# Substitutions in a nanobody directed at a Tateyamaria DUF3775 protein

The target was a DUF3775 domain-containing protein from Tateyamaria.

Target sequence: MELEIERAVVAQVVLMGRELERAEAELRGLIDRLDTDEQAELIAIMWVGRGAFEPDDWNEALHTAESEATTPCADYLLGTPHFTDHLEAGMEALGLPLGDDEDALLR

Starting nanobody, numbered sequentially along the chain: QVQLVESGGGLVQPRGSLRLSCAASGFTSSIDIYSWYRQAPGKEREMVSTINLRRGIINYSDSVKGRFTISRDNAKNTVYLHMNSLKPEDTAVYYCNANALWDNPWGQGTQVTVSS

Predicted starting complex, target first:
């Protein structure tokens, strides 16, 4: 499975999202600079992680994220409680676990 | 789009009970998570309870565990917050929030006042 968004970028969103008191402006800037395809992937990953879509329905989740966007991506994502846990769970369910990527960023 | 309307707030004595309701309308089948938040005067809004409909997971803040219960009536698209053993510290405006596809709507809030 190939994503347009890099795993390292998803891991960075997760780590910054756990430090919002300090990192919110930086995180919003990161998300806003992603291409629309990458933003749709980020949201679809989060939906898989929170259970809105099964991992086998990835193409449907991605299509929905691409075609039904009504809110700026950063506003929607950061307005979702536990979005960092959902992103981690989504990446794991898709077979792309973030453990090594997160470890690399913490060094 | 999803709309949320809270009701059931009011004035109650310490150790009393109250049930809040959050009625959802619109594209309610898209809702994955309902949450209750509260905001006391001069404080930031804080999470009280969440229910994830897809995974069947319920969470409570430490300040309300054992006293508050979140529940849902599937037939009415309504979520409840059952509040027991109320304390003056529970005085706040209570807000319902939902997380749906590209939509995180809030209700207007309902005031709960626990007399001191």
């Amino acid at each position: 499975m190939e994503l347009e968004i890099e795993r390292a970028v998803v891991a960075q969103v997760v780590l910054m999202g756990r430090e919002l008191e300090r990192a919110e402006a930086e995180l919003r800037g990161l998300i806003d600079r992603l291409d629309t395809d990458e933003q749709a992937e980020l949201i679809a990953i989060m939906w898989v992680g929170r259970g809105a879509f099964e991992p086998d329905d990835w193409n449907e989740a991605l299509h929905t994220a691409e075609s039904e966007a009504t809110t700026p991506c950063a506003d929607y994502l950061l307005g979702t409680p536990h979005f960092t846990d959902h992103l981690e769970a989504g990446m794991e369910a898709l077979g792309l676990p973030l453990g090594d990527d997160e470890d690399a960023l913490l060094r | 789009q999803v709309q949320l309307v809270e009701s059931g707030g009011g004035l109650v004595q310490p150790r009393g009970s109250l049930r809040l309701s959050c009625a959802a309308s619109g594209f309610t089948s898209s809702i994955d998570i309902y949450s209750w938040y509260r905001q006391a005067p001069g404080k930031e809004r804080e999470m009280v309870s969440t229910i994830n409909l897809r995974r069947g997971i319920i969470n409570y803040s430490d300040s309300v565990k054992g006293r508050f219960t979140i529940s849902r009536d599937n037939a009415k698209n309504t979520v409840y917050l059952h509040m027991n053993s109320l304390k003056p510290e529970d005085t706040a405006v209570y807000y319902c929030n939902a997380n749906a596809l590209w939509d995180n709507p809030w209700g207007q809030g309902t005031q709960v006042t626990v007399s001191s």

All structures and effects on binding were computed, not measured.

## Step 1: p.Arg55His

In the binder's CDR2, Arg55 hydrogen-bonded to the backbone of target Val48 and rested against Gly51. With p.Arg55His, predicted affinity fell, and the starting design was retained. Histidine made no persistent contact, perhaps because it was too short to reach that backbone.

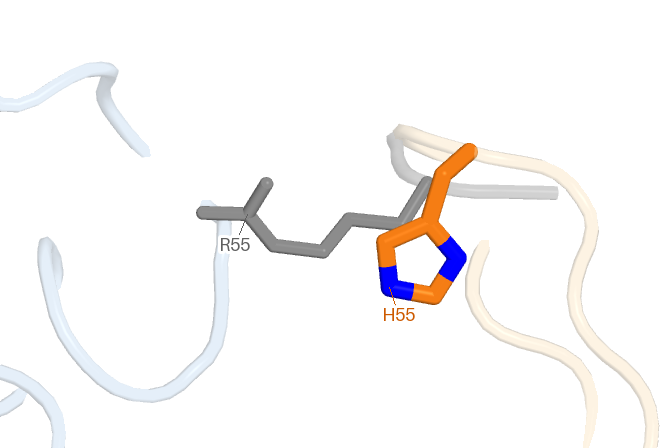
The p.Arg55His site, with the old binder laid onto the new pose, the old side chain gray and the new one orange; target residues, blue elsewhere, are too distant to appear. In every panel, a dashed line is a polar contact in that particular model; the text follows the consensus of the predictions, so the two can differ.

## Step 2: p.Asn99Ile

Asn99 in CDR3 grazed target Arg50, Gly79, Thr80 and Pro81. For this binder, p.Asn99Ile was predicted to hinder binding severely and was discarded. Isoleucine lay against Arg50 and Pro81, but neighbouring CDR3 hydrogen bonds were rearranged. A branched, nonpolar side chain probably suited this partly polar site poorly.

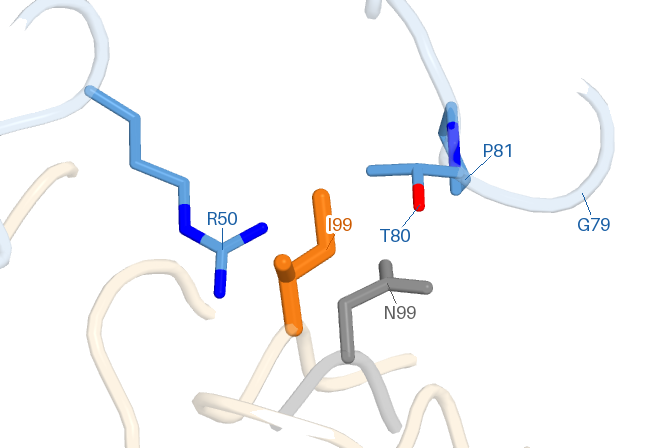
The p.Asn99Ile site with target Arg50, Gly79, Thr80 and Pro81.

## Step 3: p.Asp32Leu and p.Asp103Gly

Asp32 in CDR1 formed a salt bridge with target Arg50 and touched Ala52, while Asp103 in CDR3 only brushed target Tyr76. In the variant carrying p.Asp32Leu and p.Asp103Gly, the modelled hold was far weaker, and neither was kept. No reliable binding mode emerged. The lost charge pair or a more flexible CDR3 could have been responsible.

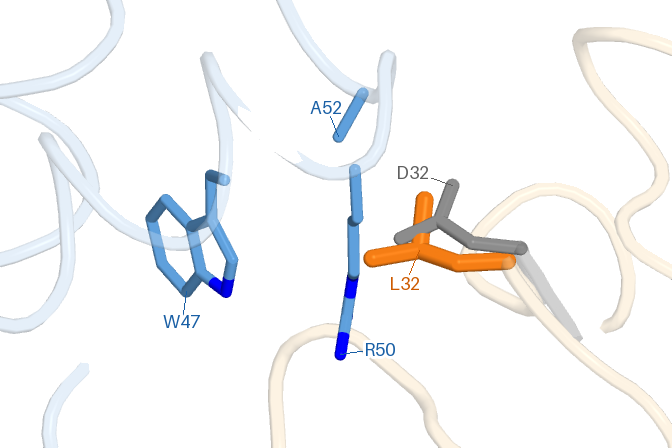
The p.Asp32Leu site on the earlier pose, with target Trp47, Arg50 and Ala52.

## Step 4: p.Asp32Val

The binder's Asp32, partner of target Arg50, was next replaced alone. The modelled complex suggested that p.Asp32Val greatly loosened binding relative to the best design so far, so aspartate stayed. Valine retained only the contact with target Ala52, and CDR3 hydrogen bonds shifted. The salt bridge thus appeared important.

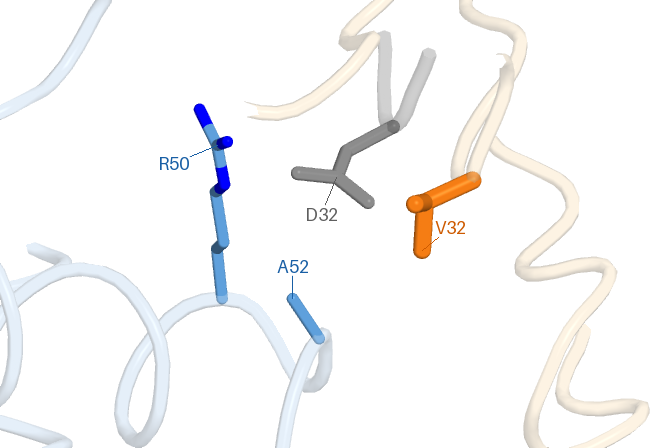
The p.Asp32Val site with target Arg50 and Ala52.

## Step 5: p.Asn104Ala

Asn104 in CDR3 hydrogen-bonded to target Thr80 and the backbone of Tyr76 and Gly79. According to the structural model, p.Asn104Ala sharply decreased binding, and it was dropped. The binder could not be placed with confidence, plausibly because a methyl group cannot replace an amide's hydrogen bonds.

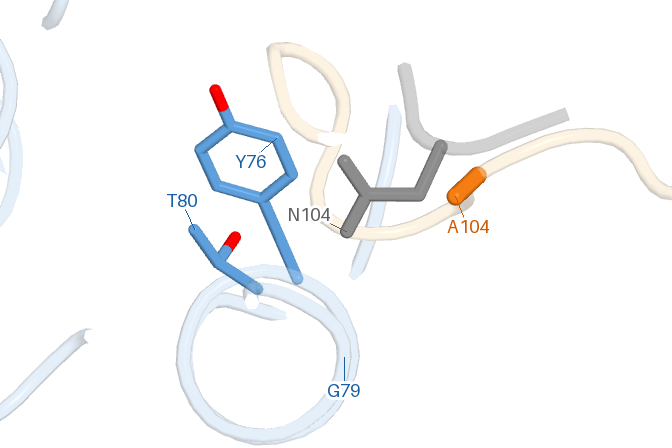
The p.Asn104Ala site on the earlier pose, with target Tyr76, Gly79 and Thr80.

## Step 6: p.Leu101Val

Leu101 in CDR3 leaned on target Trp47. The prediction marked p.Leu101Val as probably a neutral change, and leucine remained. Valine also reached Trp47, suggesting that a smaller hydrophobic group sufficed.

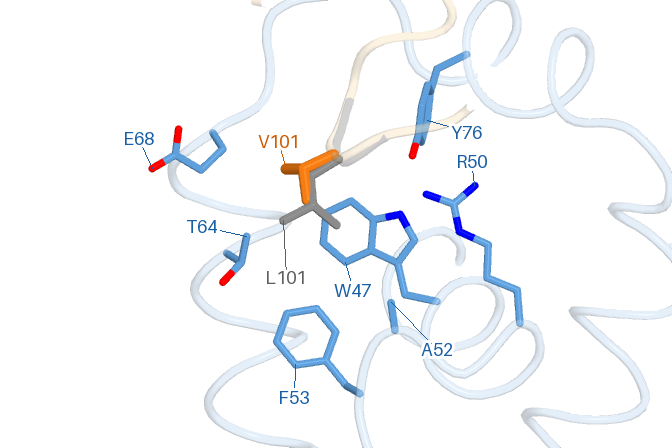
The p.Leu101Val site with target residues including Trp47, Phe53 and Thr64.

## Step 7: p.Trp102Phe

Trp102 in CDR3 nestled among target Ile43, Trp47, Ala65, Glu68, Ala69, Thr71, Cys73 and Tyr76, hydrogen-bonding to the Ala65 backbone. When the binder was modified through p.Trp102Phe, its computed affinity fell, and tryptophan was kept. Phenylalanine packed only against Glu68, probably because it lacked the indole's size and hydrogen-bond donor.

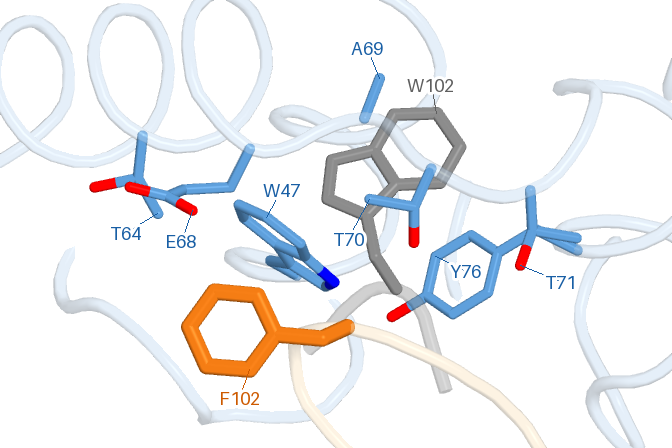
The p.Trp102Phe site with target residues including Trp47, Glu68 and Tyr76.

## Step 8: p.Arg55Lys and p.Asp103Ser

The binder's Arg55 contacted target Val48 and Gly51, and its Asp103 skirted target Tyr76. Together, p.Arg55Lys and p.Asp103Ser were predicted to help binding, and both entered the best design so far. Lysine hydrogen-bonded to the backbone of target Gly49 and lay along Arg50, while serine stayed peripheral. Either the new backbone bond or the removal of a negative charge near an acidic target may have helped; the effects were not separated.

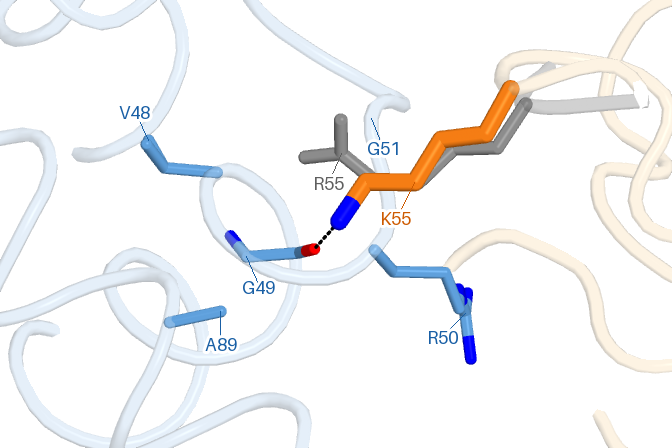
The p.Arg55Lys site with target Val48, Gly49, Arg50, Gly51 and Ala89.

## Step 9: p.Asp32Phe

The updated binder still paired Asp32 with target Arg50. In the p.Asp32Phe variant, the predicted hold was much weaker, and the substitution was rejected. Its placement was uncertain; presumably the ring added bulk without compensating for the lost charge.

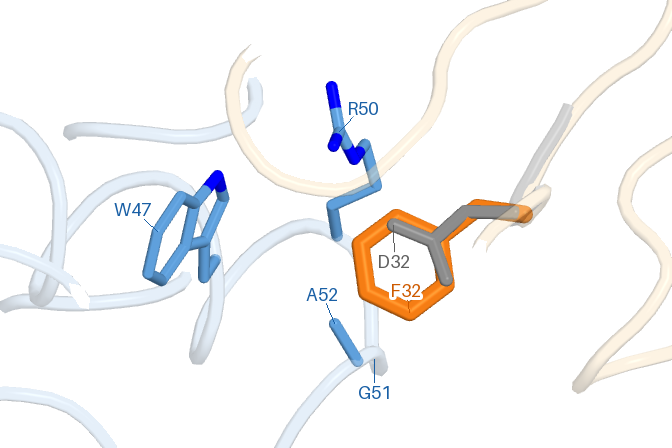
The p.Asp32Phe site on the earlier pose, with target Trp47, Arg50, Gly51 and Ala52.

## Step 10: p.Trp102Leu

The binder's Trp102 occupied the pocket around target Ile43, Trp47, Ala65 and Tyr76. Modelling suggested that p.Trp102Leu loosened binding greatly, so it was not adopted. Leucine touched only target Trp47 and Glu68 and made none of the former hydrogen bonds. Hydrophobicity alone seemed insufficient.

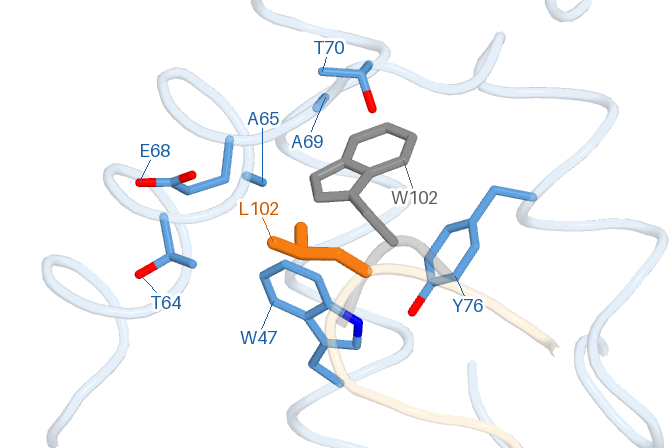
The p.Trp102Leu site with target residues including Trp47, Ala65, Glu68 and Tyr76.

## Step 11: p.Ser30Thr

Ser30 in CDR1 had no lasting target contact. According to the model, p.Ser30Thr left binding essentially unaffected, and serine stayed. Although the binder's Leu101 now reached target Phe53, threonine itself remained unengaged, consistent with a position outside the interface.

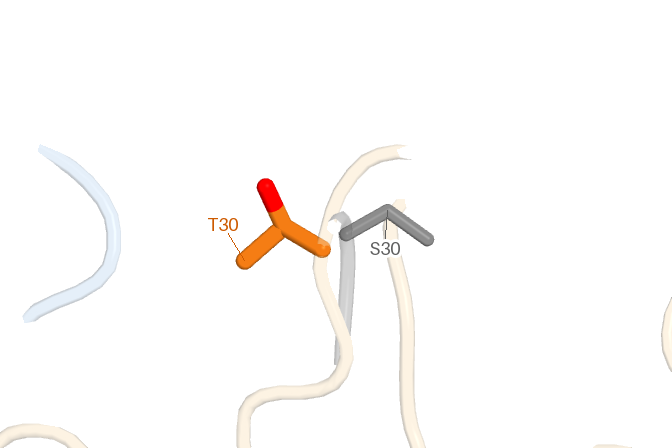
The p.Ser30Thr site, with no target residue near enough to draw.

## Step 12: p.Asp32Tyr

The binder's Asp32 lay against target Arg50 and Ala52. The prediction marked p.Asp32Tyr as probably a far worse binder, and it was set aside. No dependable pose was found, suggesting that a hydroxyl-bearing ring could not stand in for the carboxylate.

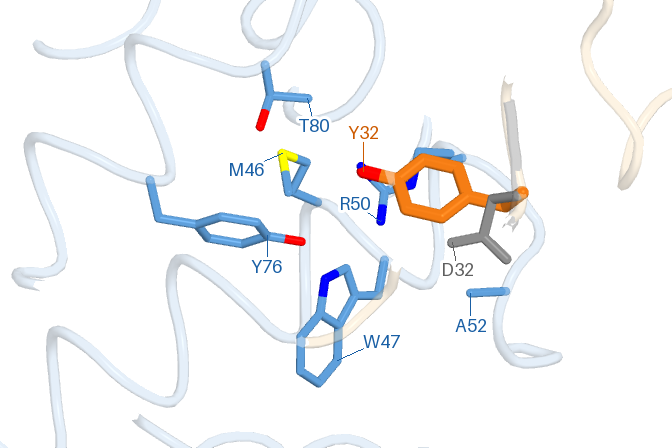
The p.Asp32Tyr site on the earlier pose, with target residues including Trp47, Arg50 and Ala52.

## Step 13: p.Leu101Met

The binder's Leu101 touched target Trp47. With p.Leu101Met, expected affinity held steady, and leucine was retained. Methionine additionally reached target Phe53 and Thr64, but the cost of ordering a flexible side chain may have offset that packing.

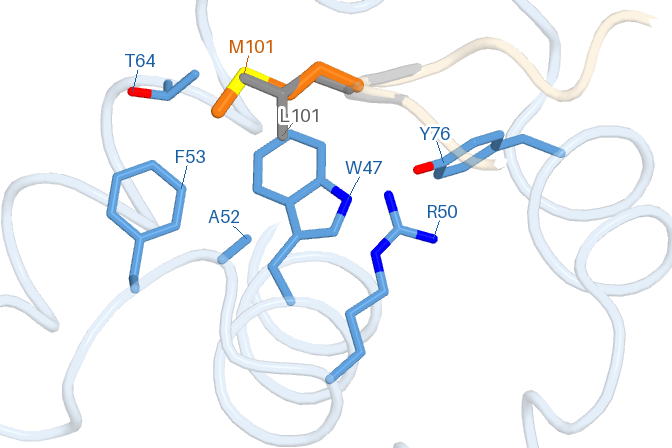
The p.Leu101Met site with target residues including Trp47, Phe53 and Thr64.

## Step 14: p.Ile33Asp and p.Trp102Phe

Ile33 in CDR1 rested on target Arg50, while the binder's Trp102 filled its pocket. Combined, p.Ile33Asp and p.Trp102Phe were predicted to hinder binding severely, and neither was carried forward. The complex had no trustworthy arrangement. Phenylalanine alone had cost less in an earlier background, hinting that aspartate added harm, though it was never tested alone.

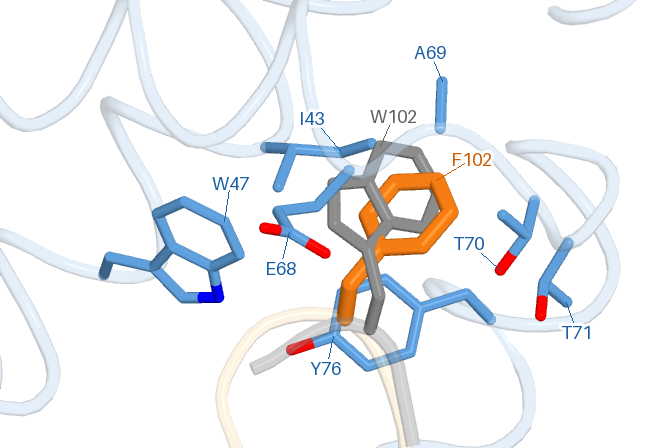
The p.Trp102Phe site with target residues including Ile43, Trp47, Glu68 and Tyr76.

## Step 15: p.Arg54Ala

Arg54 in CDR2 abutted target Gly51. In the p.Arg54Ala variant, the modelled hold was about the same, and arginine remained. Alanine preserved the contact, so the long, charged side chain appeared dispensable.

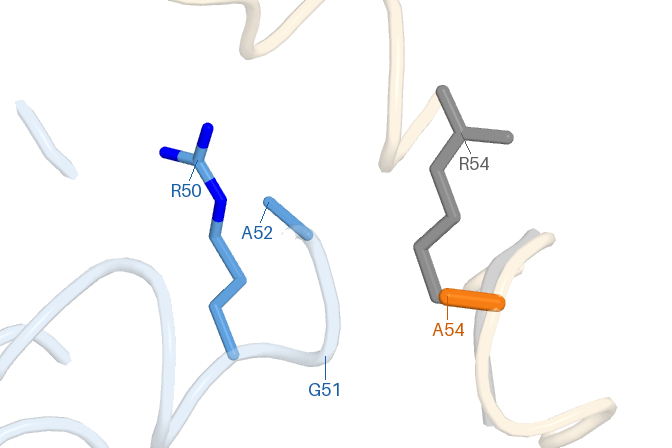
The p.Arg54Ala site with target Arg50, Gly51 and Ala52.

## Step 16: p.Lys55Tyr

The binder's Lys55 engaged target Gly49 and Arg50. The modelled complex indicated that p.Lys55Tyr made binding far looser than in the best design so far, and lysine stayed. Tyrosine met target Phe53, Glu54 and Asp57 in a shifted pose. Target Arg50 lost its packing with binder Asp32 and its backbone bond to binder Asn52, which probably outweighed the new contacts.

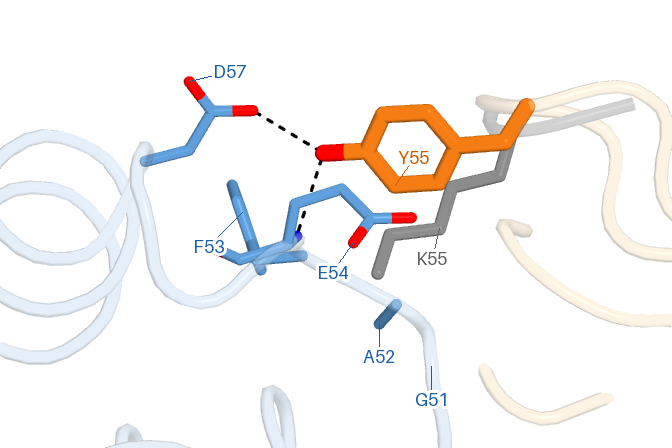
The p.Lys55Tyr site, with the old binder laid onto the new pose, beside target residues including Phe53, Glu54 and Asp57.

## Step 17: p.Ser103Leu

The binder's Ser103 made only glancing contact with target Tyr76. According to the structural model, p.Ser103Leu increased binding, and it was carried forward. Leucine was equally peripheral, although binder Arg54 now touched target Ala52 and binder Leu101 touched target Phe53. Its own contacts did not explain the gain, which may have been indirect.

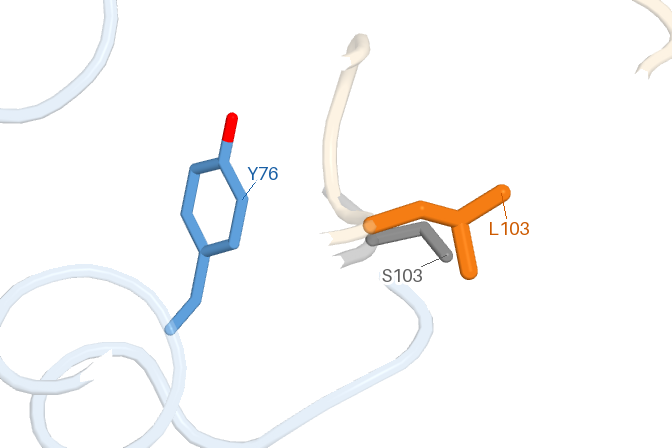
The p.Ser103Leu site with target Tyr76.

## Step 18: p.Asp32Gly and p.Arg54Thr

The binder's Asp32 paired with target Arg50, and its Arg54 lay on target Gly51 and Ala52. The prediction marked p.Asp32Gly with p.Arg54Thr as probably a much worse binder, and both were discarded. Threonine bonded to the Arg50 backbone, but glycine scarcely reached that residue, and binder Asn104 lost hydrogen bonds to target Gly79 and Thr80. Given the earlier single substitutions, the missing salt bridge was the likelier cause.

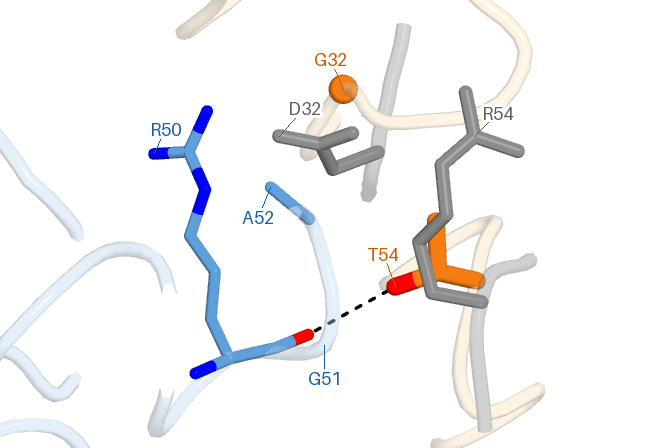
The p.Asp32Gly and p.Arg54Thr sites with target Arg50, Gly51 and Ala52.

## Step 19: p.Asn99Glu

The binder's Asn99 lightly touched target Arg50, Thr80 and Pro81. Through p.Asn99Glu, predicted affinity rose, and the substitution was kept. Glutamate formed a salt bridge with Arg50, packed against Thr80 and Pro81, and hydrogen-bonded to target His86. The binder's framework Tyr37 also gained a hydrogen bond to target His82. Unlike isoleucine, glutamate apparently had the reach and charge to satisfy this site.

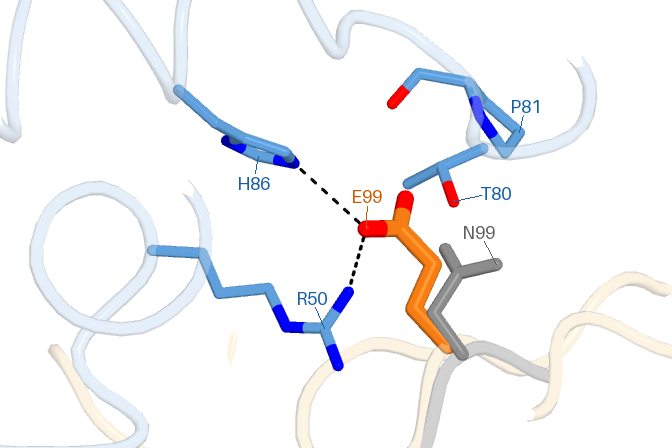
The p.Asn99Glu site with target Arg50, Thr80, Pro81 and His86.

## The design carrying p.Arg55Lys, p.Asn99Glu and p.Asp103Leu

The best design overall had a confidently modelled interface and was predicted to bind far better than the starting nanobody.

Final sequence: QVQLVESGGGLVQPRGSLRLSCAASGFTSSIDIYSWYRQAPGKEREMVSTINLRKGIINYSDSVKGRFTISRDNAKNTVYLHMNSLKPEDTAVYYCNAEALWLNPWGQGTQVTVSS

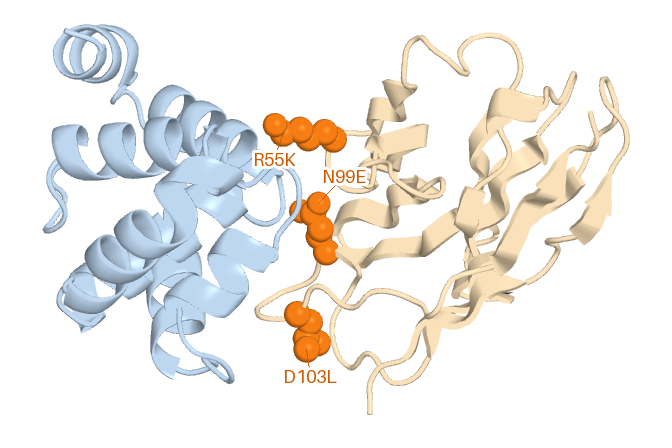
The whole final complex, with the target pale blue, the binder pale orange and the side chains that differ from the start as orange spheres.

The predictions favoured a binder that surrounded target Arg50, with carboxylates at binder positions 32 and 99, packing from Ile33, and hydrogen bonds from Asn52 and the Ala100 backbone. They also favoured tryptophan at 102 for the pocket beside target Trp47 and Tyr76, and asparagine at 104 for hydrogen bonds to target Tyr76, Gly79 and Thr80.

Binder position 55 suited a long, flexible, basic side chain, and 103 did best with leucine for unclear reasons. Position 101 accepted each hydrophobic residue tried, while 30 tolerated threonine and 54 alanine. The changes to avoid, by these predictions, were removing the acid at 32, shrinking 102 or 104, placing a ring at 55, and introducing a branched, nonpolar residue at 99.